User: The target is glucokinase from Thermotoga maritima, an enzyme that phosphorylates glucose.

Its sequence is: MPKLKLIGVDLGGTTFSVGLVSEDGKILKKVTRDTLVENGKEDVIRRIAETILEVSDGEEAPYVGIGSPGSIDRENGIVRFSPNFPDWHNVPLTDELAKRTGKKVFLENDANAFVLGEKWFGAGRGHDHIVALTLGTGIGGGVVTHGYLLTGRDGIGAELGHVVVEPNGPMCNCGTRGCLEAVASATAIRRFLREGYKKYHSSLVYKLAGSPEKADAKHLFDAARQGDRFALMIRDRVVDALARAVAGYIHIFNPEIVIIGGGISRAGEILFGPLREKVVDYIMPSFVGTYEVVASPLVEDAGILGAASIIKERIGG

The starting binder is a nanobody with this sequence: EVQLVESGGGLVQPGGSLRLSCAASGLVFRYYDMQWVRQAPGKGLEWVSDINMDSGQTEYPDSVKGRFTISRDNAKNTLYLQMNSLRPEDTAVYYCAREEYDEETGEYTFDVRGQGTLVTVSS

The two are predicted to dock like this:
Amino acid sequence: MPKLKLIGVDLGGTTFSVGLVSEDGKILKKVTRDTLVENGKEDVIRRIAETILEVSDGEEAPYVGIGSPGSIDRENGIVRFSPNFPDWHNVPLTDELAKRTGKKVFLENDANAFVLGEKWFGAGRGHDHIVALTLGTGIGGGVVTHGYLLTGRDGIGAELGHVVVEPNGPMCNCGTRGCLEAVASATAIRRFLREGYKKYHSSLVYKLAGSPEKADAKHLFDAARQGDRFALMIRDRVVDALARAVAGYIHIFNPEIVIIGGGISRAGEILFGPLREKVVDYIMPSFVGTYEVVASPLVEDAGILGAASIIKERIGG
Amino acid sequence: EVQLVESGGGLVQPGGSLRLSCAASGLVFRYYDMQWVRQAPGKGLEWVSDINMDSGQTEYPDSVKGRFTISRDNAKNTLYLQMNSLRPEDTAVYYCAREEYDEETGEYTFDVRGQGTLVTVSS
């Protein structure tokens, strides 16, 4: 590839971001806009296209990678549906953006884009067997096996956030109980803290947050570091859920590395120390020492870098 | 399925003691606050005791405070109620329950699953 720049589009329901990215993963320019879903899909597509042209003005950047929430048809560049875009039904997103930008556009699911970003630019570099989780509002996951993204028969594989880790546990938005997402996501943590306030209102979590409505994962982990009993009980629940899930991924995929990103991963060793220890409790002895569990180095940049990495995956190798 | 199996009831004289047990399965026991409730003949359910996840907080109504002690062993998935200085008015079927939070009402409720264990206090 000549000295081409990459364009990554991180599409969200509230905002989208477009970044100009060097071949080695440096963000050279970034523009963020409100998505304004309420204005209709044509307006959203037009505004994405305008922002792509703005970011790439004066640059040799013929390719665009776009990470989108929801169900996608990656071969045809179609967003089949997404809860973030209720009026989107089989939207030919890559064709529409190509018409408006004159660029070749590639589409991937946002969680799969995350593991690709780790493969090309993050902790997954040099690895052919990668499991990645992003712990945010929900839990997204992706898998690279034998150097290739795992997509499954219908392109919807690697829903790692929906493995059941707590039998008869909390209700998940997917309609089942006890999914990893229902226990270990930022949304799950906020719910546990709201639900616990009536009985645990003396917990340091609520003093740090100022109210149960403002209590979130940051307050939880700050309180846990200070030895708060309620915070430690919730932290331990999150760690146990993650460890059960990760042990399952280790057994199934035999990965070289398990990468955990998203806002919750910023907790550091109050999360990762106990997690690494607890994973050992759930794996067969033959897997001990075969993997690493690490925080994603890409945190704030993961969305744009993930989207840009789609280009490298589809064109390069 | 969640299963809560009570045991340890029986016939006892006033002033006597009993220890009730509740074996829990089908849930991750240590993540839930637990309760004992009782139902005297012809009456509704009455809250008897409450213990939080880590055994750090226990609560009792005045009718049993000082006589009953709730405890739990999270490693064995078991809830206990030590009942001392029993009175005839303690005669009831005793149930263990998992606390549940009802988002609609904002109240905690209790989930009675077992058949209970009968305690009869008779002189």

What is the site like?

Expert: It spans two helical stretches of the target, R191 to Y200 and R229 to R244, along with loop residues V165 to P170 and R177. Many of its side chains are charged. Numbering runs sequentially along each chain and follows no antibody scheme. Every structure and binding effect discussed here is computed, not measured.

User: The first step is Y108Q. In the binder's CDR3, Y108 hydrogen-bonds to the backbone of target E195 and rests against K198. Does Y108Q reduce the binder's affinity for the target?

Expert: Yes, predicted affinity decreases, and the variant has no reliable bound pose. Glutamine can form hydrogen bonds, but probably cannot replace a broad ring lying against the lysine. The starting design remains the parent sequence, the best so far, on which each mutation is made.

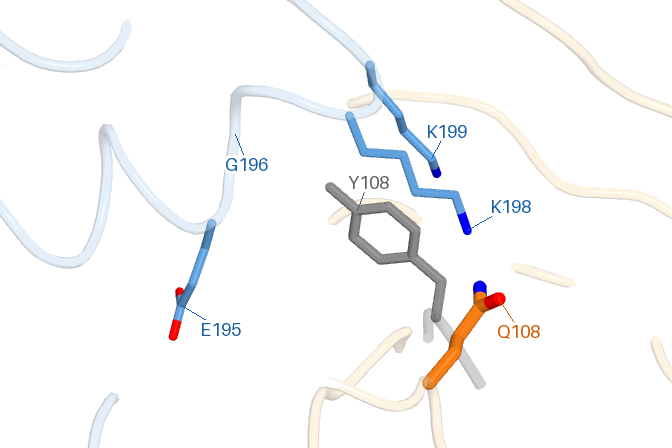
Y108Q, with the old side chain in gray, the new one in orange, and target E195, G196, K198 and K199 in blue. Each close-up shows one of several predicted models, with close polar atoms joined by dashes; the text goes by what most predictions agree on, which may be fewer bonds.

User: In CDR1, binder Y31 lies against target E166 and R237 and hydrogen-bonds to D240. Does the Y31E variant hold on to the target more tightly?

Expert: Seemingly not; its predicted grip loosens, and its placement becomes uncertain. The likely cause is trading an aromatic surface for a negative charge near two acidic target residues. Y31 stays.

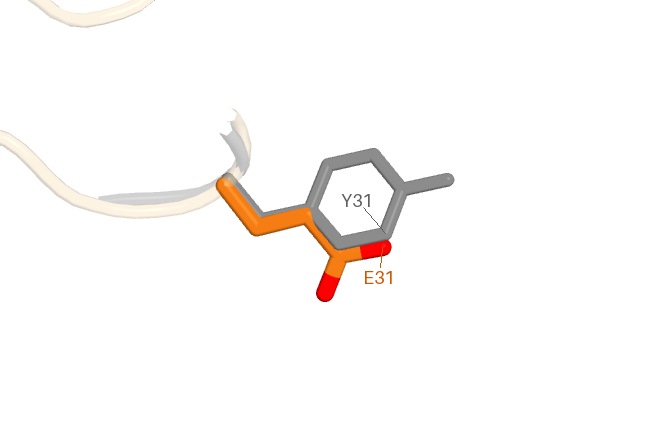
Y31E, with the old binder overlaid on the new pose and no target residue near enough to draw.

User: Tryptophan is another replacement for that same tyrosine. Describe the change in predicted affinity resulting from Y31W.

Expert: Predicted affinity rises sharply. W31 gives up the hydrogen bond and the E166 contact, and lies against target D236, R237 and D240. Elsewhere, binder Y32 gains hydrogen bonds to target E166 and R237, and binder N52 gains one to target Y200. The larger ring plausibly covers the helix better and helps its neighbors settle. Y31W enters the parent sequence.

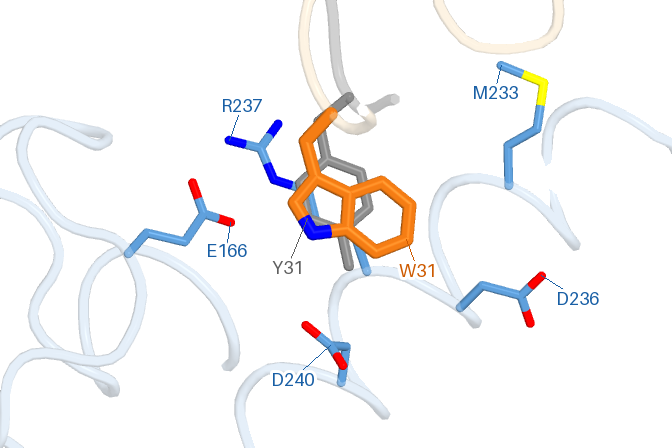
Y31W beside target E166, M233, D236, R237 and D240.

User: Binder R98, in CDR3, hydrogen-bonds to the backbone of target N168. Is R98Q likely to make the binder stickier?

Expert: No, it is predicted to be much less sticky, with no dependable pose. Glutamine may be too short to reach the backbone as arginine does. The parent sequence keeps R98.

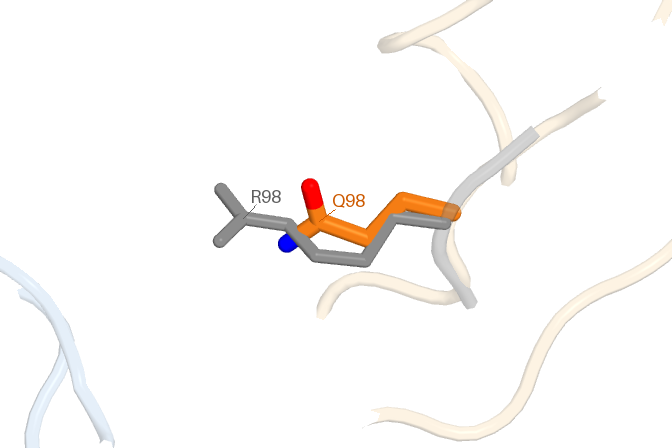
R98Q, with the old binder superimposed on the new pose and no target residue within drawing range.

User: Binder V28, in CDR1, sits against target E166. Would V28F be considered an affinity-maturing change?

Expert: No, modelled affinity stays about flat. F28 touches target P167 and R244 as well as E166, while binder Q57 and E103 pick up contacts with target Y200 and R191, respectively. However, binder Y32 loses its hydrogen bonds, so gains and losses may cancel. V28 is retained.

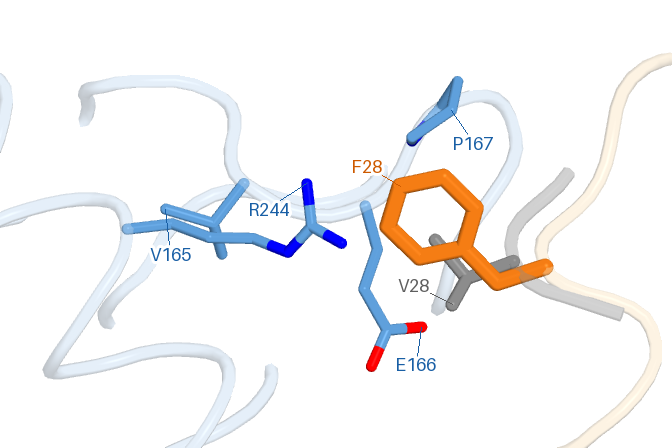
V28F beside target V165, E166, P167 and R244.

User: V28K puts a lysine in place of that valine next to target E166. Tell me whether it affects binding.

Expert: It seems to: predicted binding weakens greatly, and no clear pose emerges. A nearby glutamate does not guarantee a useful salt bridge. Since valine and phenylalanine both fit, this spot probably prefers a nonpolar side chain, and target R244 may repel lysine. The mutation is dropped.

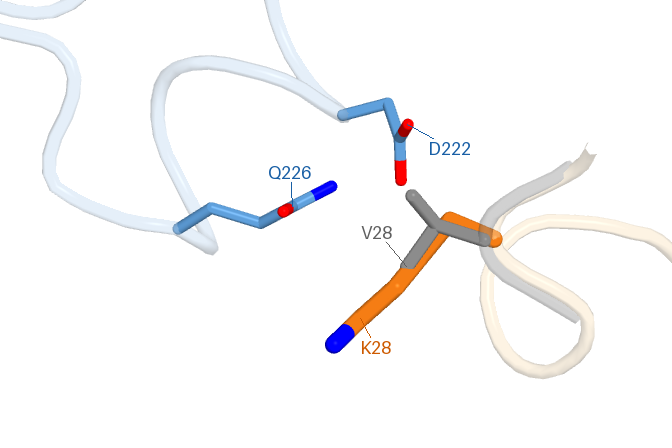
V28K, with the old binder overlaid on the new pose and target D222 and Q226 shown.

User: In CDR1, binder G26 hydrogen-bonds through its backbone to target N168. Does G26S reduce affinity?

Expert: No, computed affinity increases. S26 makes the same backbone bond, so the contacts do not explain the gain. Serine is less flexible than glycine and might steady the loop. The parent sequence now carries G26S/Y31W.

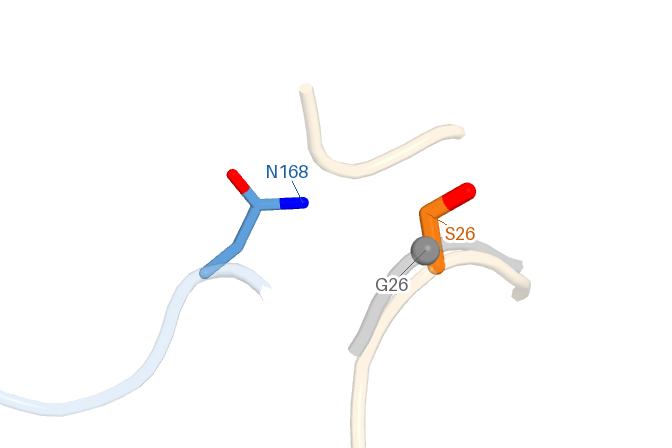
G26S beside target N168.

User: Binder D33, also in CDR1, forms a salt bridge with target K199. Does the D33Y variant hold on more tightly?

Expert: Seemingly not; its modelled grip loosens severely, and it cannot be placed with confidence. Tyrosine removes the charge that pairs with the lysine, and its bulk may add to the trouble. D33 stays.

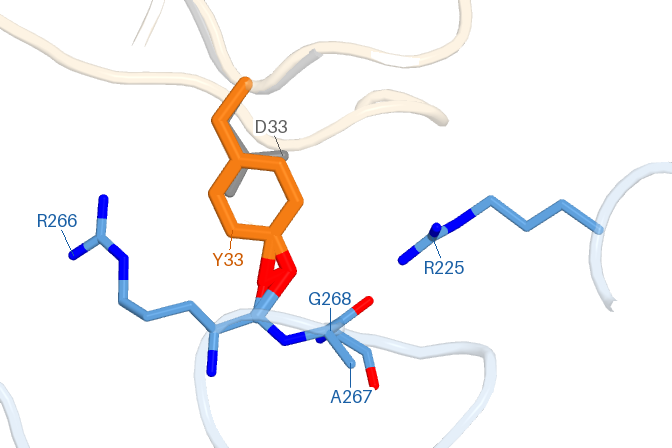
D33Y, with the old binder overlaid on the new pose and target R225, R266, A267 and G268 shown.

User: Its CDR1 neighbor Y32 hydrogen-bonds to target E166 and R237. Describe the change in predicted affinity resulting from Y32E.

Expert: Predicted affinity falls steeply, leaving no trustworthy pose. Glutamate could in principle pair with R237, but it is shorter than tyrosine and may be repelled by E166. The parent sequence is unchanged.

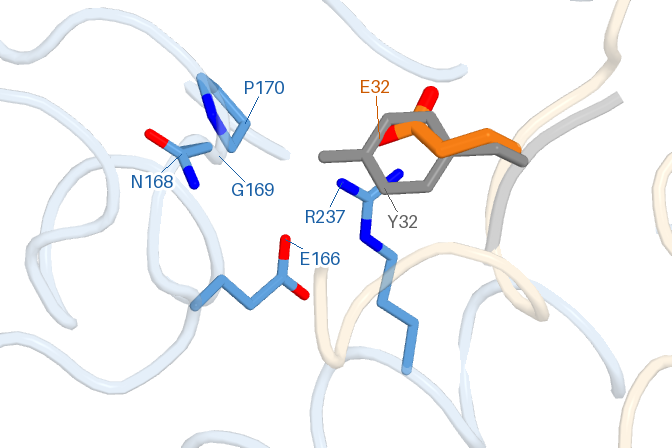
Y32E with target E166, N168, G169, P170 and R237.

User: Binder L27, in CDR1, only grazes target P167. Is L27G likely to make the binder stickier?

Expert: No, it is expected to be far less sticky. G27 just brushes target R244. Binder V2 and S26 lose their contacts with target N168, and binder Y108 comes off target K198. New packing of binder M53 on target Y200 and binder R98 on N168 does not compensate. The leucine probably supports the shape of CDR1 despite touching the target so little, and it is kept.

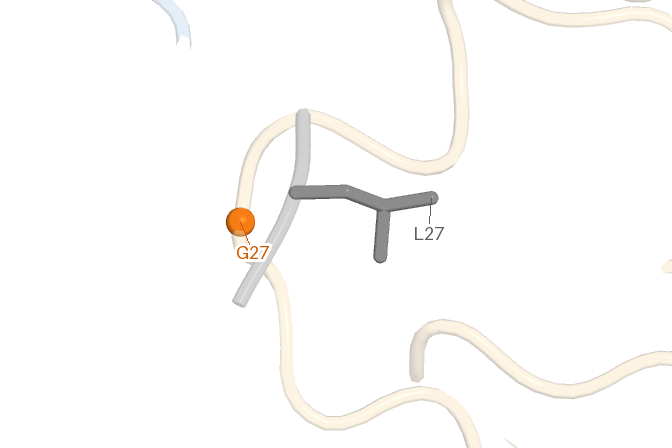
L27G, with the old binder laid over the new pose and no target residue close enough to show.

User: Would L27F, replacing that same leucine near target P167, be considered affinity-maturing?

Expert: Yes, predicted affinity improves slightly. F27 makes only glancing contact with target P167 and N168, while binder E107, over in CDR3, gains a salt bridge to target K198. A bulky nonpolar residue may brace the loop, which would also fit the glycine result. The parent sequence becomes G26S/L27F/Y31W.

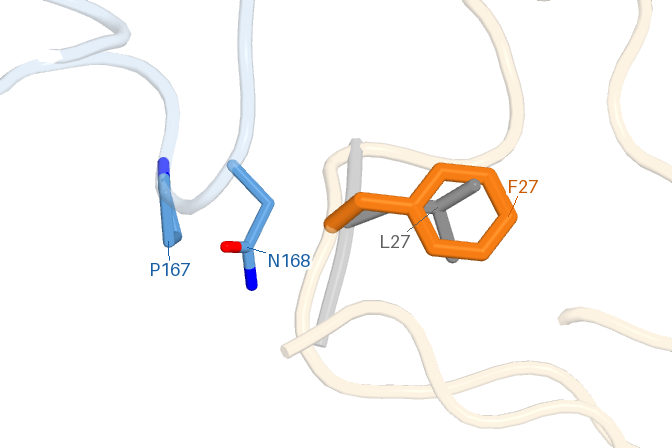
L27F beside target P167 and N168.

User: In this parent sequence, binder R98 bonds to the backbone of target N168 and also lies near the positive charge of target R177. Tell me whether R98T affects binding.

Expert: It seems to: computed binding weakens greatly. T98 makes no lasting target contact, binder V2 leaves N168, and binder Y32 loses its hydrogen bonds, although binder D33 gains one to target Y200. As with glutamine, arginine's reach appears to be missed, and any relief from repulsion is not enough. R98 stays.

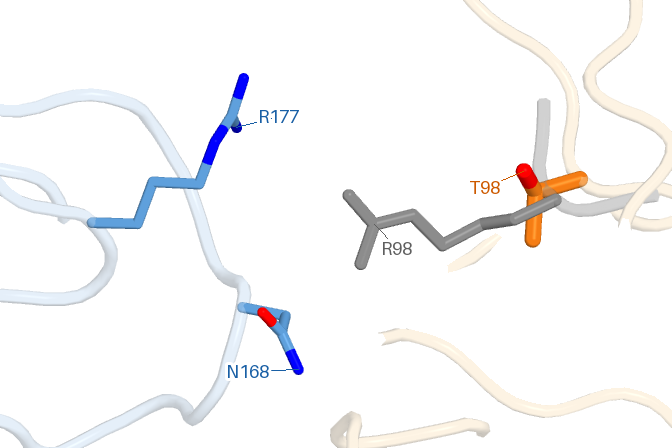
R98T with target N168 and R177.

User: Binder Y32 still hydrogen-bonds to target E166 and R237 in the parent sequence. Does Y32V reduce affinity?

Expert: Yes, predicted affinity decreases. V32 has no stable contact with the target. Binder W31 adds packing on E166 and a hydrogen bond to target D240, binder Q57 meets target Y200, and binder R98 is no longer close to target R177. These shifts may soften the loss. Valine and glutamate both lack tyrosine's ring and reach, but valine adds no charge near E166, perhaps explaining its smaller penalty. Y32 is retained.

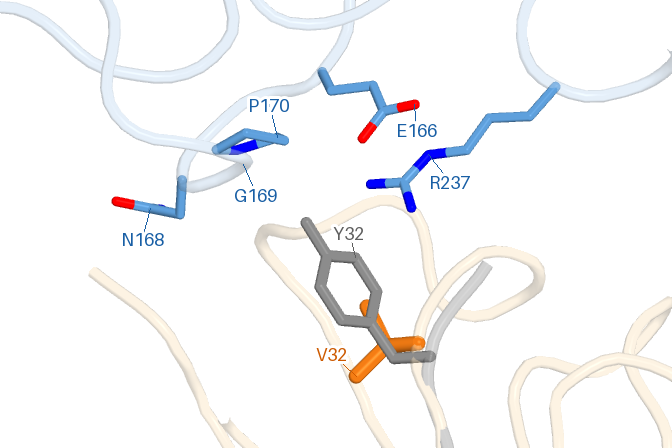
Y32V with target E166, N168, G169, P170 and R237.

User: D33Q changes the binder aspartate that pairs with target K199. Does this variant hold on more tightly?

Expert: Seemingly not; its predicted grip is much looser, and its pose is unresolved. Glutamine is polar and smaller than tyrosine, yet also fares badly, which points to the lost negative charge as the shared cause. The mutation is not carried forward.

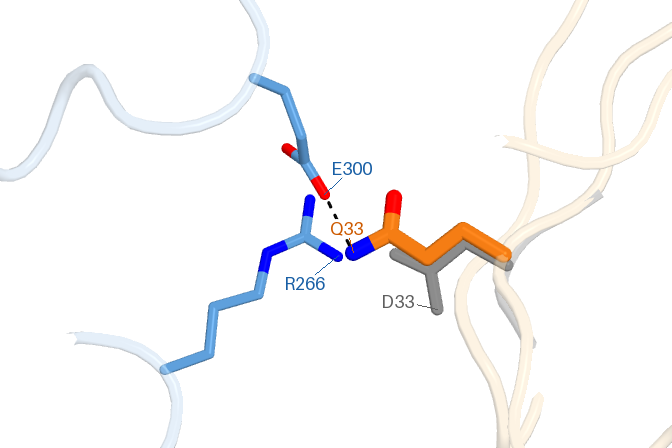
D33Q, with the old binder overlaid on the new pose and target R266 and E300 shown.

User: Which design is best overall?

Expert: The G26S/L27F/Y31W variant, which is predicted to bind far better than the start and has a confidently modelled interface. Y31W is the largest step, G26S a clear one and L27F a slight one.

Its sequence is: EVQLVESGGGLVQPGGSLRLSCAASSFVFRWYDMQWVRQAPGKGLEWVSDINMDSGQTEYPDSVKGRFTISRDNAKNTLYLQMNSLRPEDTAVYYCAREEYDEETGEYTFDVRGQGTLVTVSS

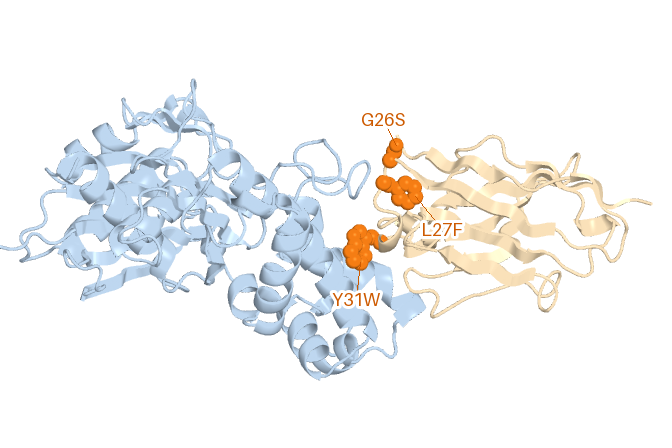
The whole final complex, with the target in pale blue, the binder in pale orange, and the G26S/L27F/Y31W side chains as orange spheres.

User: What does this target want from a binder?

Expert: The predictions favor a large aromatic at binder position 31, lying along target D236, R237 and D240, and a tyrosine at 32 that reaches target E166 and R237. They favor aspartate at 33 for target K199, arginine at 98 for the backbone of target N168, and tyrosine at 108 against target E195 and K198. Serine at 26 and a bulky nonpolar residue at 27 seem to help by shaping CDR1, while 28 accepts valine or phenylalanine. CDR2 also contacts target Y200, R229 and M233, though no step tests it.

The predictions argue against glutamate at binder position 31 or 32, lysine at 28, a neutral residue at 33, and smaller side chains at 27, 32, 98 or 108. Although the site is highly charged, they reward keeping the salt bridge at 33 and extending aromatic packing at 31, and they penalize each new charge tried.